# Mutations in a nanobody directed at an MxaD family protein

The starting design was a 115-residue nanobody, modelled with its CDR loops against a helix and neighbouring loops of an MxaD family protein.

Target: MVELTVIRNISASIDTVWAVLDDYGNLSWIPGADNVEVIGEGVGMTRRLHMPGLDSPIDETLTAKDIAAKTFSYTIPKNAVIPFDDYNATVSVTGDGGSATVNWYCSFDQGDVPEADAKSMIEGSYTMMLDALADKLEA

Starting design: EVQLVESGGGLVQAGESLRLSCAASGSIFSGVIMGWYRQPPGKQREGVAAISPSGYTTYAESVKGRFAISKANAKNTVYLQMNSLRPEDTAVYYCKVTGFLYAYWGQGTQVTVSS

Here is the predicted structure of the unmutated complex.
Amino acid sequence: MVELTVIRNISASIDTVWAVLDDYGNLSWIPGADNVEVIGEGVGMTRRLHMPGLDSPIDETLTAKDIAAKTFSYTIPKNAVIPFDDYNATVSVTGDGGSATVNWYCSFDQGDVPEADAKSMIEGSYTMMLDALADKLEA
Amino acid sequence: EVQLVESGGGLVQAGESLRLSCAASGSIFSGVIMGWYRQPPGKQREGVAAISPSGYTTYAESVKGRFAISKANAKNTVYLQMNSLRPEDTAVYYCKVTGFLYAYWGQGTQVTVSS
């Protein structure tokens, strides 16, 4: 079991940041995530990602959402693309009226991948996506 | 958008060496596996070497002991040192970076080894 968290401060209101993240099936803010299928609605819904360079899609299934607390959780079911098992993530937005902090936590079983490499891969991806979110909202 | 640009290919004689470079333009690569693949004439693309974020390296059996992969993180660049080249190493060489949930390929650079 490996855990990690990436934290990003964004110079935008909590409500502005949350409105983007709350729209679970809309990943237009992520570069290269232009082909997302939405299956279902509410808790249990799946966003199916067709990402650059991957041979098959990745499903991300929403497992919990708390609008008042501005947090949601999702899982990635086992698939042939990602070498990690039992992946669970939680995204939350906190801060004050002029600035927001996004907390992106996950836990997973790294399998045969060395822990340092598994952490580096996910931290790099989260950082890239949160930088893109900040670029969109701070401009 | 991230783009990968390979360089260092060319025509050499058997037994000589070449060093390939692959530089990223655009965003910084963090937490990626960097690798080299090759496509020999009329054959499928095959893996040659890879290096993990922590520096762990793997090689295809046909190149072990002759090729060495390395990287310069500060330059977002991966290298392939190819020693003791053989005519069967003739191929288009591609770099690839693989992150969590994405991958990018370079455009390729031709390596031709004459006898």

Residues are numbered sequentially along each chain, without an antibody scheme. The binder's CDR3 lay across a largely hydrophobic patch, CDR2 hydrogen-bonded to target D117, and I33 in CDR1 rested on target M121. All structures and outcomes were computed predictions, and none was confirmed by experiment. Each step mutated the best design so far, called the template, and was compared with it.

## Step 1: A103L

Binder A103 in CDR3 made a backbone-to-backbone hydrogen bond with target P52 and lay against target G53. Put simply, A103L was predicted to make the binder stick far less tightly. Leucine only grazed this loop and the hydrogen bond disappeared, suggesting that its bulk kept the backbones apart.

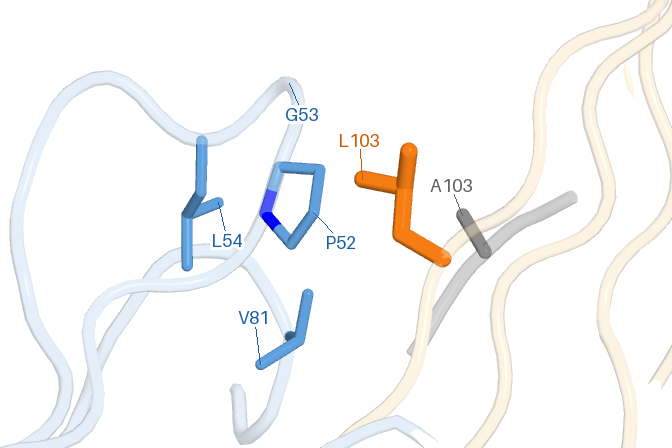
Binder A103L beside target P52, G53, L54 and V81, with the old side chain gray, the new one orange and target residues blue. These views use one predicted model apiece and draw its polar contacts as dashes; a bond that most other predictions lack is treated as absent in the text.

## Step 2: S54Y

Binder S54 in CDR2 hydrogen-bonded to target D117 through both backbone and side chain. In the model, S54Y strongly disfavored complex formation. The variant could not be placed reliably, perhaps because tyrosine cannot reproduce serine's short reach to the carboxylate.

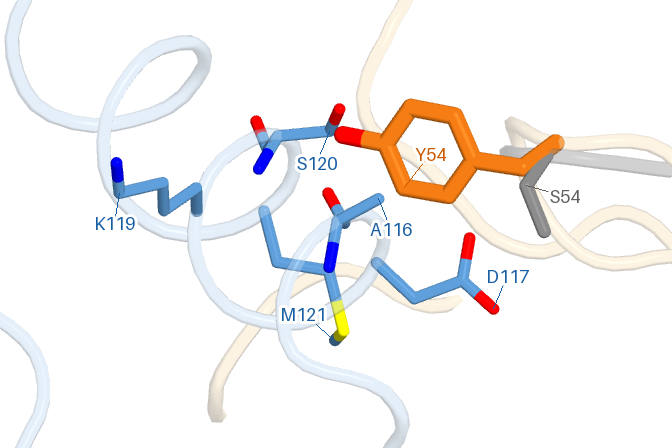
Binder S54Y overlaid on the earlier pose, near target A116, D117 and S120.

## Step 3: F100L

Binder F100 in CDR3 nestled among target I82, F84, Y87, M121, I122 and S125, its backbone hydrogen-bonded to S125. The F100L variant showed greatly reduced predicted binding. Its pose was uncertain; leucine, though hydrophobic, probably filled the pocket less fully than the flat ring.

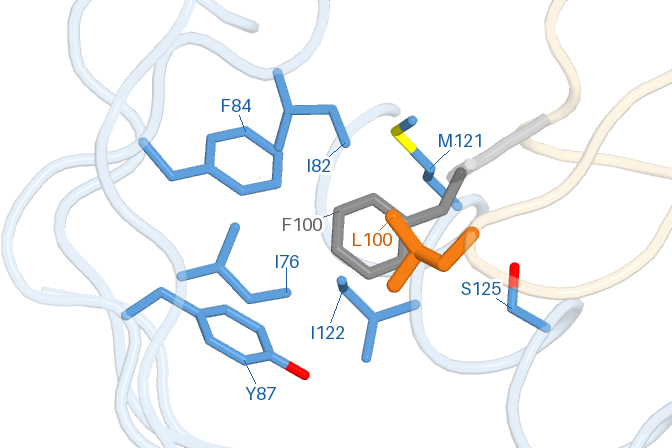
Binder F100L among target I82, F84, Y87, M121 and I122.

## Step 4: T98G

Binder T98 in CDR3 only brushed target M121. T98G was expected to give a far looser binder than the template. No dependable pose emerged. So slight a contact does not explain the loss, although glycine may have made CDR3 too flexible.

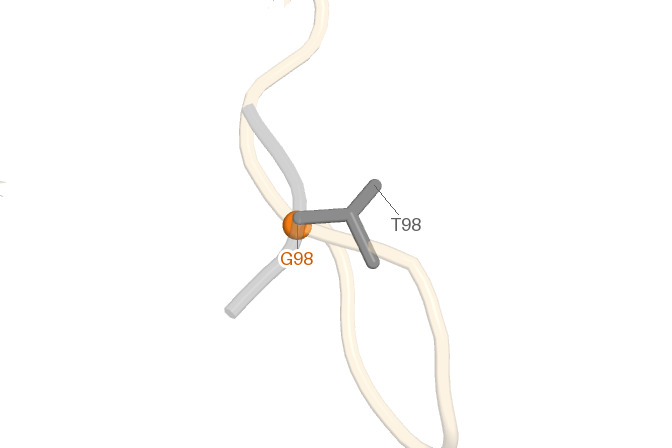
Binder T98G overlaid on the earlier pose, with no target residue close enough to draw.

## Step 5: F100Y

F100Y added a hydroxyl to the binder ring seated against target I82, F84 and their neighbours. With this mutation, binding was predicted to be much poorer. The model found no trustworthy placement, possibly reflecting the cost of burying a polar group in a mostly nonpolar pocket.

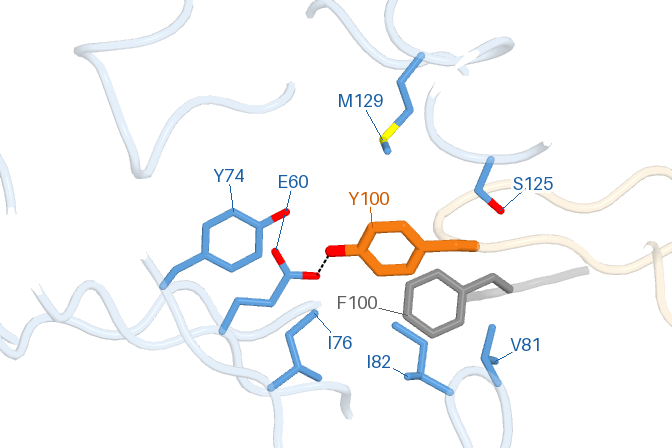
Binder F100Y near target E60, Y74, I76, I82 and S125.

## Step 6: G31E+Y102G

Binder G31 in CDR1 skimmed target S120 and M121, while binder Y102 in CDR3 leaned on target S125 and M128. By the model's reckoning, G31E+Y102G was a far weaker binder than the template. The pose was unresolved. Lost ring packing, a floppier CDR3 or crowding by glutamate could each have contributed.

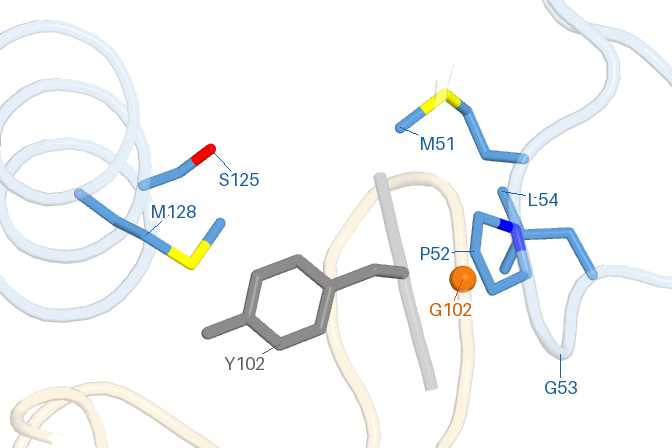
Binder Y102G overlaid on the earlier pose, near target M51, P52, S125 and M128.

## Step 7: Y102R

Y102R replaced the binder tyrosine lying on target S125 and M128 with a long, positively charged side chain. Put simply, it made the modelled binder stick more tightly, and the variant became the template. Arginine kept the M128 contact and hydrogen-bonded to the backbone of target P31, while binder F29 gained packing against M128. Arginine probably suited the site because its stem can pack while its tip donates hydrogen bonds.

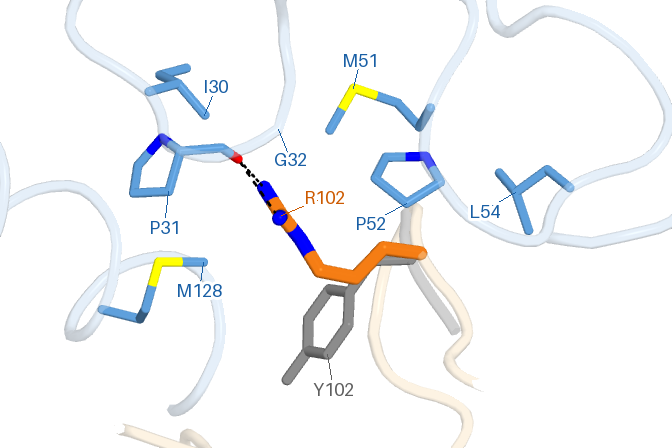
Binder Y102R near target I30, P31, G32 and M128.

## Step 8: T98Y

T98Y put a large ring where the binder's threonine had lightly touched target M121. It was predicted to disfavor complex formation strongly, and no reliable pose was found. Since glycine had also fared badly, the compact, branched threonine may have supported the shape of CDR3.

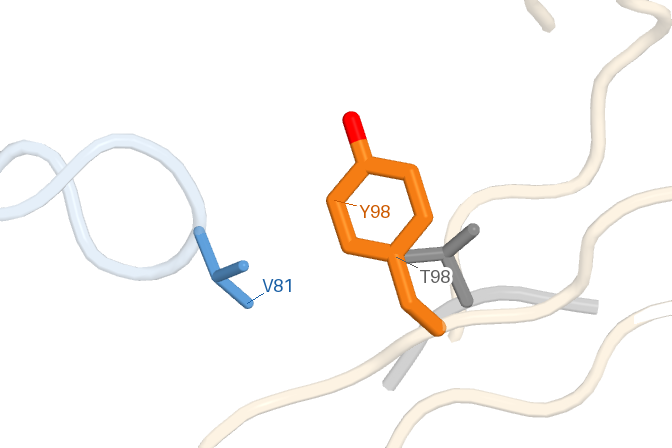
Binder T98Y beside target V81.

## Step 9: F29P+L101M

Binder F29 in CDR1 lay against target G124, S125 and M128, and binder L101 in CDR3 against target I58 and I82. F29P+L101M gave a tighter predicted binder and was carried forward as the template. Proline retained only the M128 contact, methionine added target I76 to leucine's partners, and binder F100 regained packing on target M121. Methionine's reach or proline's stiffening of CDR1 may have helped, but neither mutation was tested alone.

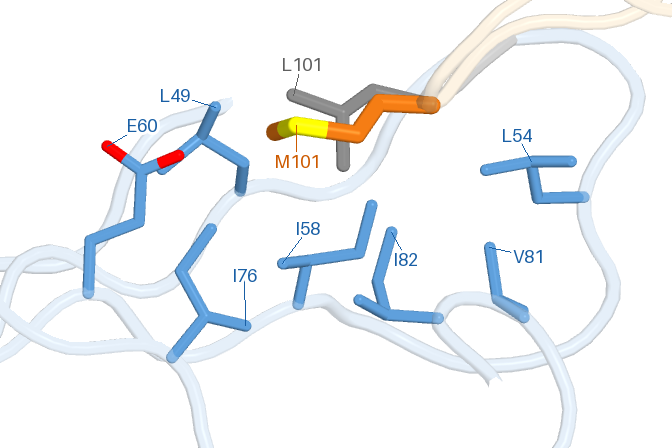
Binder L101M among target L49, I58, I76 and I82.

## Step 10: G31L

Binder G31, which has no side chain, sat just within reach of target S120 and M121. With G31L, binding was expected to be far poorer. Leucine pressed on S120 and the pose shifted, separating binder P29, P53 and F100 from target M128, D117 and I82, respectively. The added bulk apparently displaced the binder, and new contacts, including binder Y56 with target D112, did not compensate.

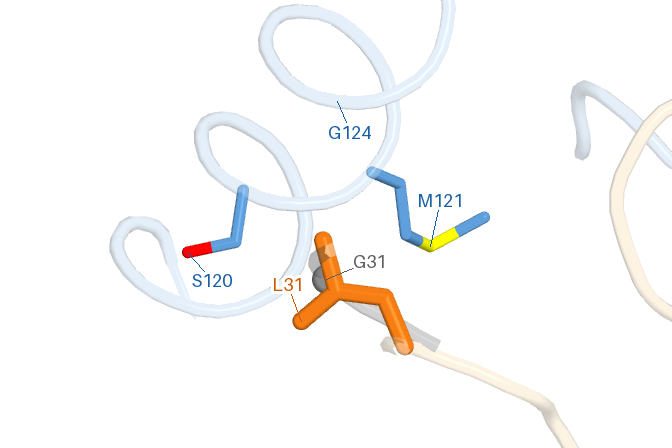
Binder G31L beside target S120, M121 and G124.

## Step 11: I33L+S52T

Binder I33 rested on target M121, and binder S52 in CDR2 hydrogen-bonded to target D117. By the model's reckoning, I33L+S52T bound far more weakly than the template. Threonine kept the hydrogen bond, but leucine left M121, and in a shifted pose binder F100 lost target F84, Y87 and M121. Altered branching at either position could have upset the fit.

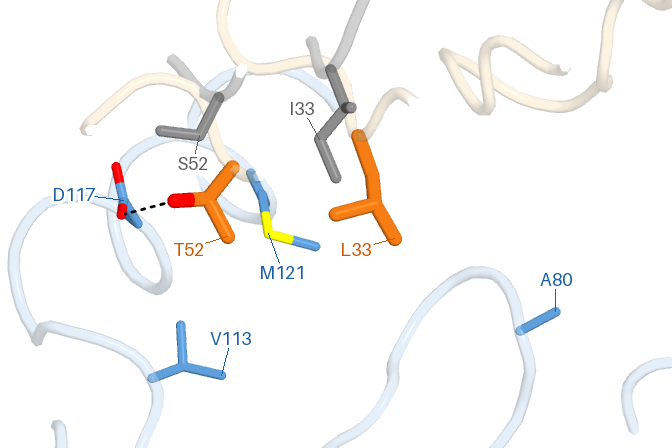
Binder I33L+S52T with target A80, V113, D117 and M121.

## Step 12: Y56T

Binder Y56 in CDR2 had no consistent contact with the target. Y56T was computed to be a stronger binder and became the template. Threonine only grazed target D117, so the contacts do not explain the gain.

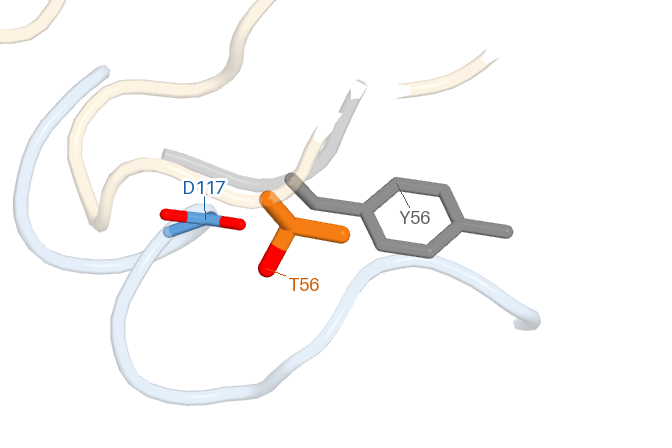
Binder Y56T near target D117.

## Step 13: G31S+S54K

Binder G31 bordered target S120 and M121, and binder S54 hydrogen-bonded to target D117. Put simply, G31S+S54K was predicted to make the binder stick less tightly. The new serine bonded to the backbone of S120. Lysine lay along target A116 and D117, keeping the backbone hydrogen bond but not the side-chain one, and binder F100 lost target M121. Opposite charge apparently did not replace serine's geometry, though either mutation could have been responsible.

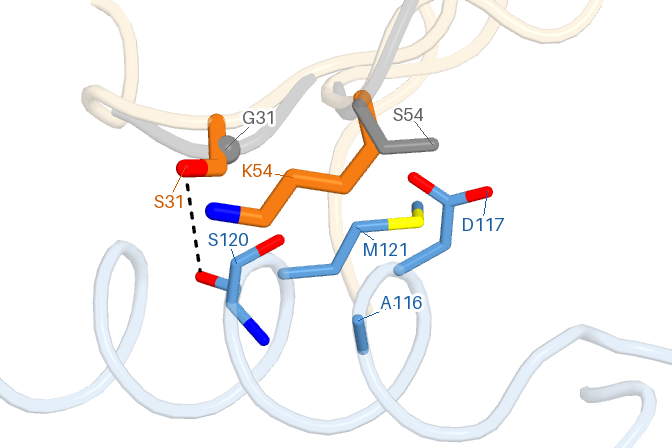
Binder G31S+S54K beside target A116, D117, S120 and M121.

## Step 14: S27G+G31Q

In the binder's CDR1, S27 brushed target M128, and G31 brushed target S120 and M121. In the prediction, S27G+G31Q disfavored complex formation. Glutamine settled against S120, binder P53 moved from S120 to M121, and binder F100 lost M121. The same rearrangement had accompanied G31S+S54K, which suggests, without proving, that a side chain at binder position 31 nudged the interface.

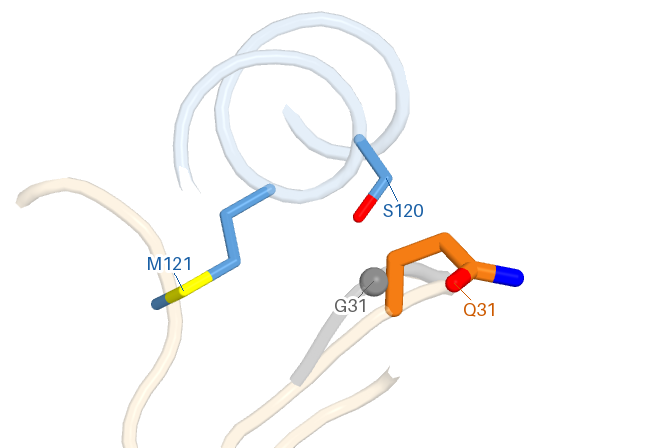
Binder G31Q beside target S120 and M121.

## Step 15: S30T

Binder S30 in CDR1 made glancing contact with target S120, M121, G124 and S125. The S30T variant showed essentially unchanged predicted binding and was not adopted. Its contacts stayed equally faint, so the extra methyl group probably found little to pack against.

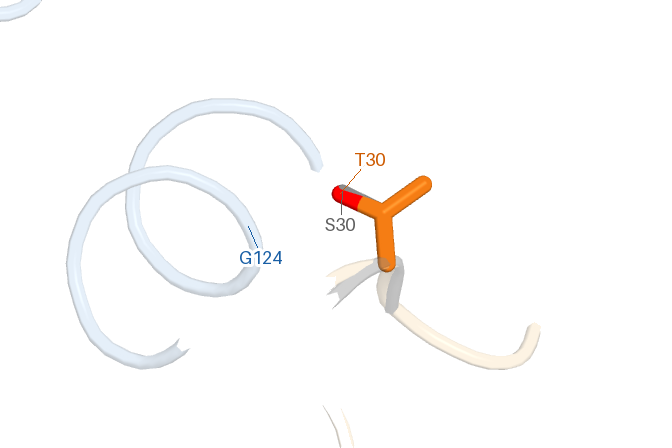
Binder S30T near target G124.

## Step 16: S30R

S30R placed a long, charged side chain where the binder's serine skirted the same target helix. The modelled binder was neither appreciably tighter nor looser, and the template was kept. Arginine made the same faint contacts, suggesting that it pointed toward solvent.

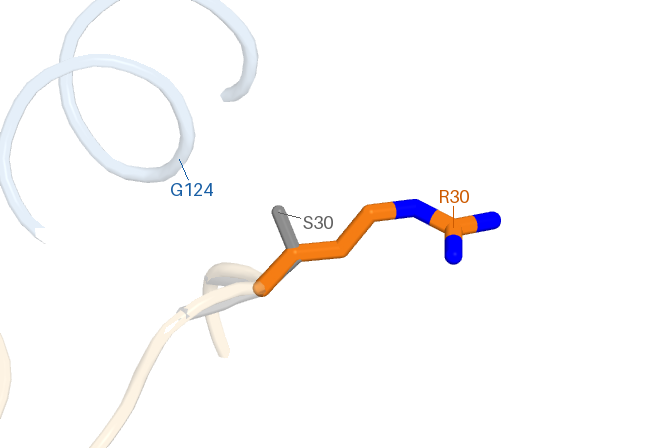
Binder S30R near target G124.

## Step 17: F100D

Binder F100 still occupied the pocket formed by target I82, F84, Y87, M121, I122 and S125. With F100D, binding was predicted to be far poorer. No credible pose remained, probably because aspartate removed the ring and brought a charge to a hydrophobic site.

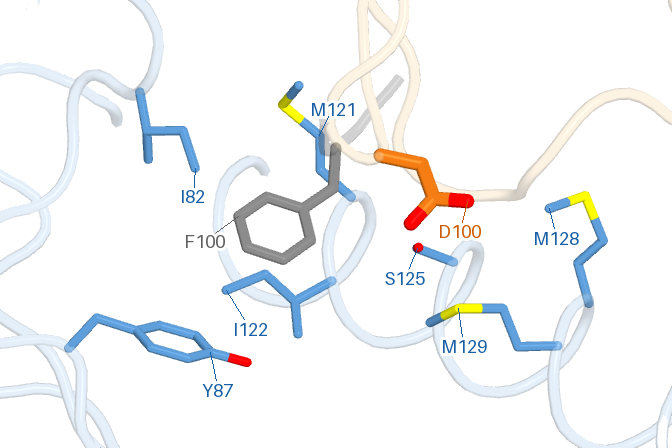
Binder F100D overlaid on the earlier pose, among target I82, Y87, M121, I122 and S125.

## The final design: F29P+Y56T+L101M+Y102R

The best design was the template from step 12. It had a confidently modelled interface and was predicted to bind far better than the start.

Final design: EVQLVESGGGLVQAGESLRLSCAASGSIPSGVIMGWYRQPPGKQREGVAAISPSGTTTYAESVKGRFAISKANAKNTVYLQMNSLRPEDTAVYYCKVTGFMRAYWGQGTQVTVSS

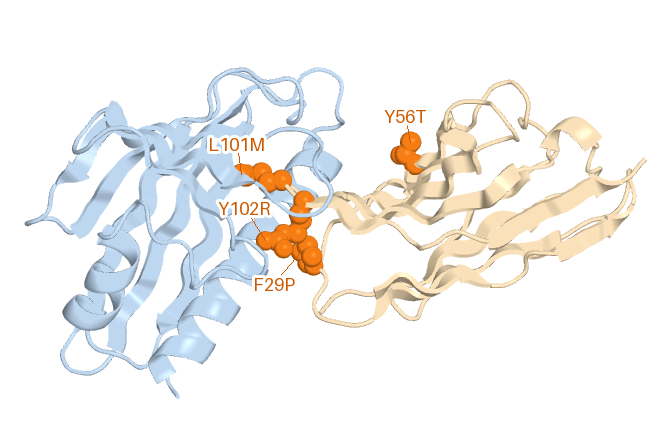
The final complex, with the target pale blue, the binder pale orange and side chains that differ from the start as orange spheres.

## What this target wants from a binder

The predictions favored phenylalanine at binder position 100, in the pocket around target I82, F84, Y87, M121 and I122; leucine, tyrosine and aspartate were all heavily penalized. Beside it, they favored a hydrophobic residue at 101 against target I58 and I82, and arginine at 102 spanning target M128 and the P31 backbone. Alanine was preferred to leucine at 103, where the binder's backbone met that of target P52.

Along the target helix, the favored binder held D117 through the small hydroxyl side chains of its own S52 and S54, with its P53 packed alongside and its I33 on target M121. Binder P29 and M101 were supported only as a pair, and T56 helped for no evident reason.

The predictions argued against replacing binder T98 or G31, despite their faint contacts, although only leucine was tried alone at 31. Even the conservative I33L+S52T pair was costly. Binder position 30 accepted threonine or arginine without gain. Overall, the model favored extending contacts only where F100 stayed seated and the hydrogen bonds to target D117 and P52 survived.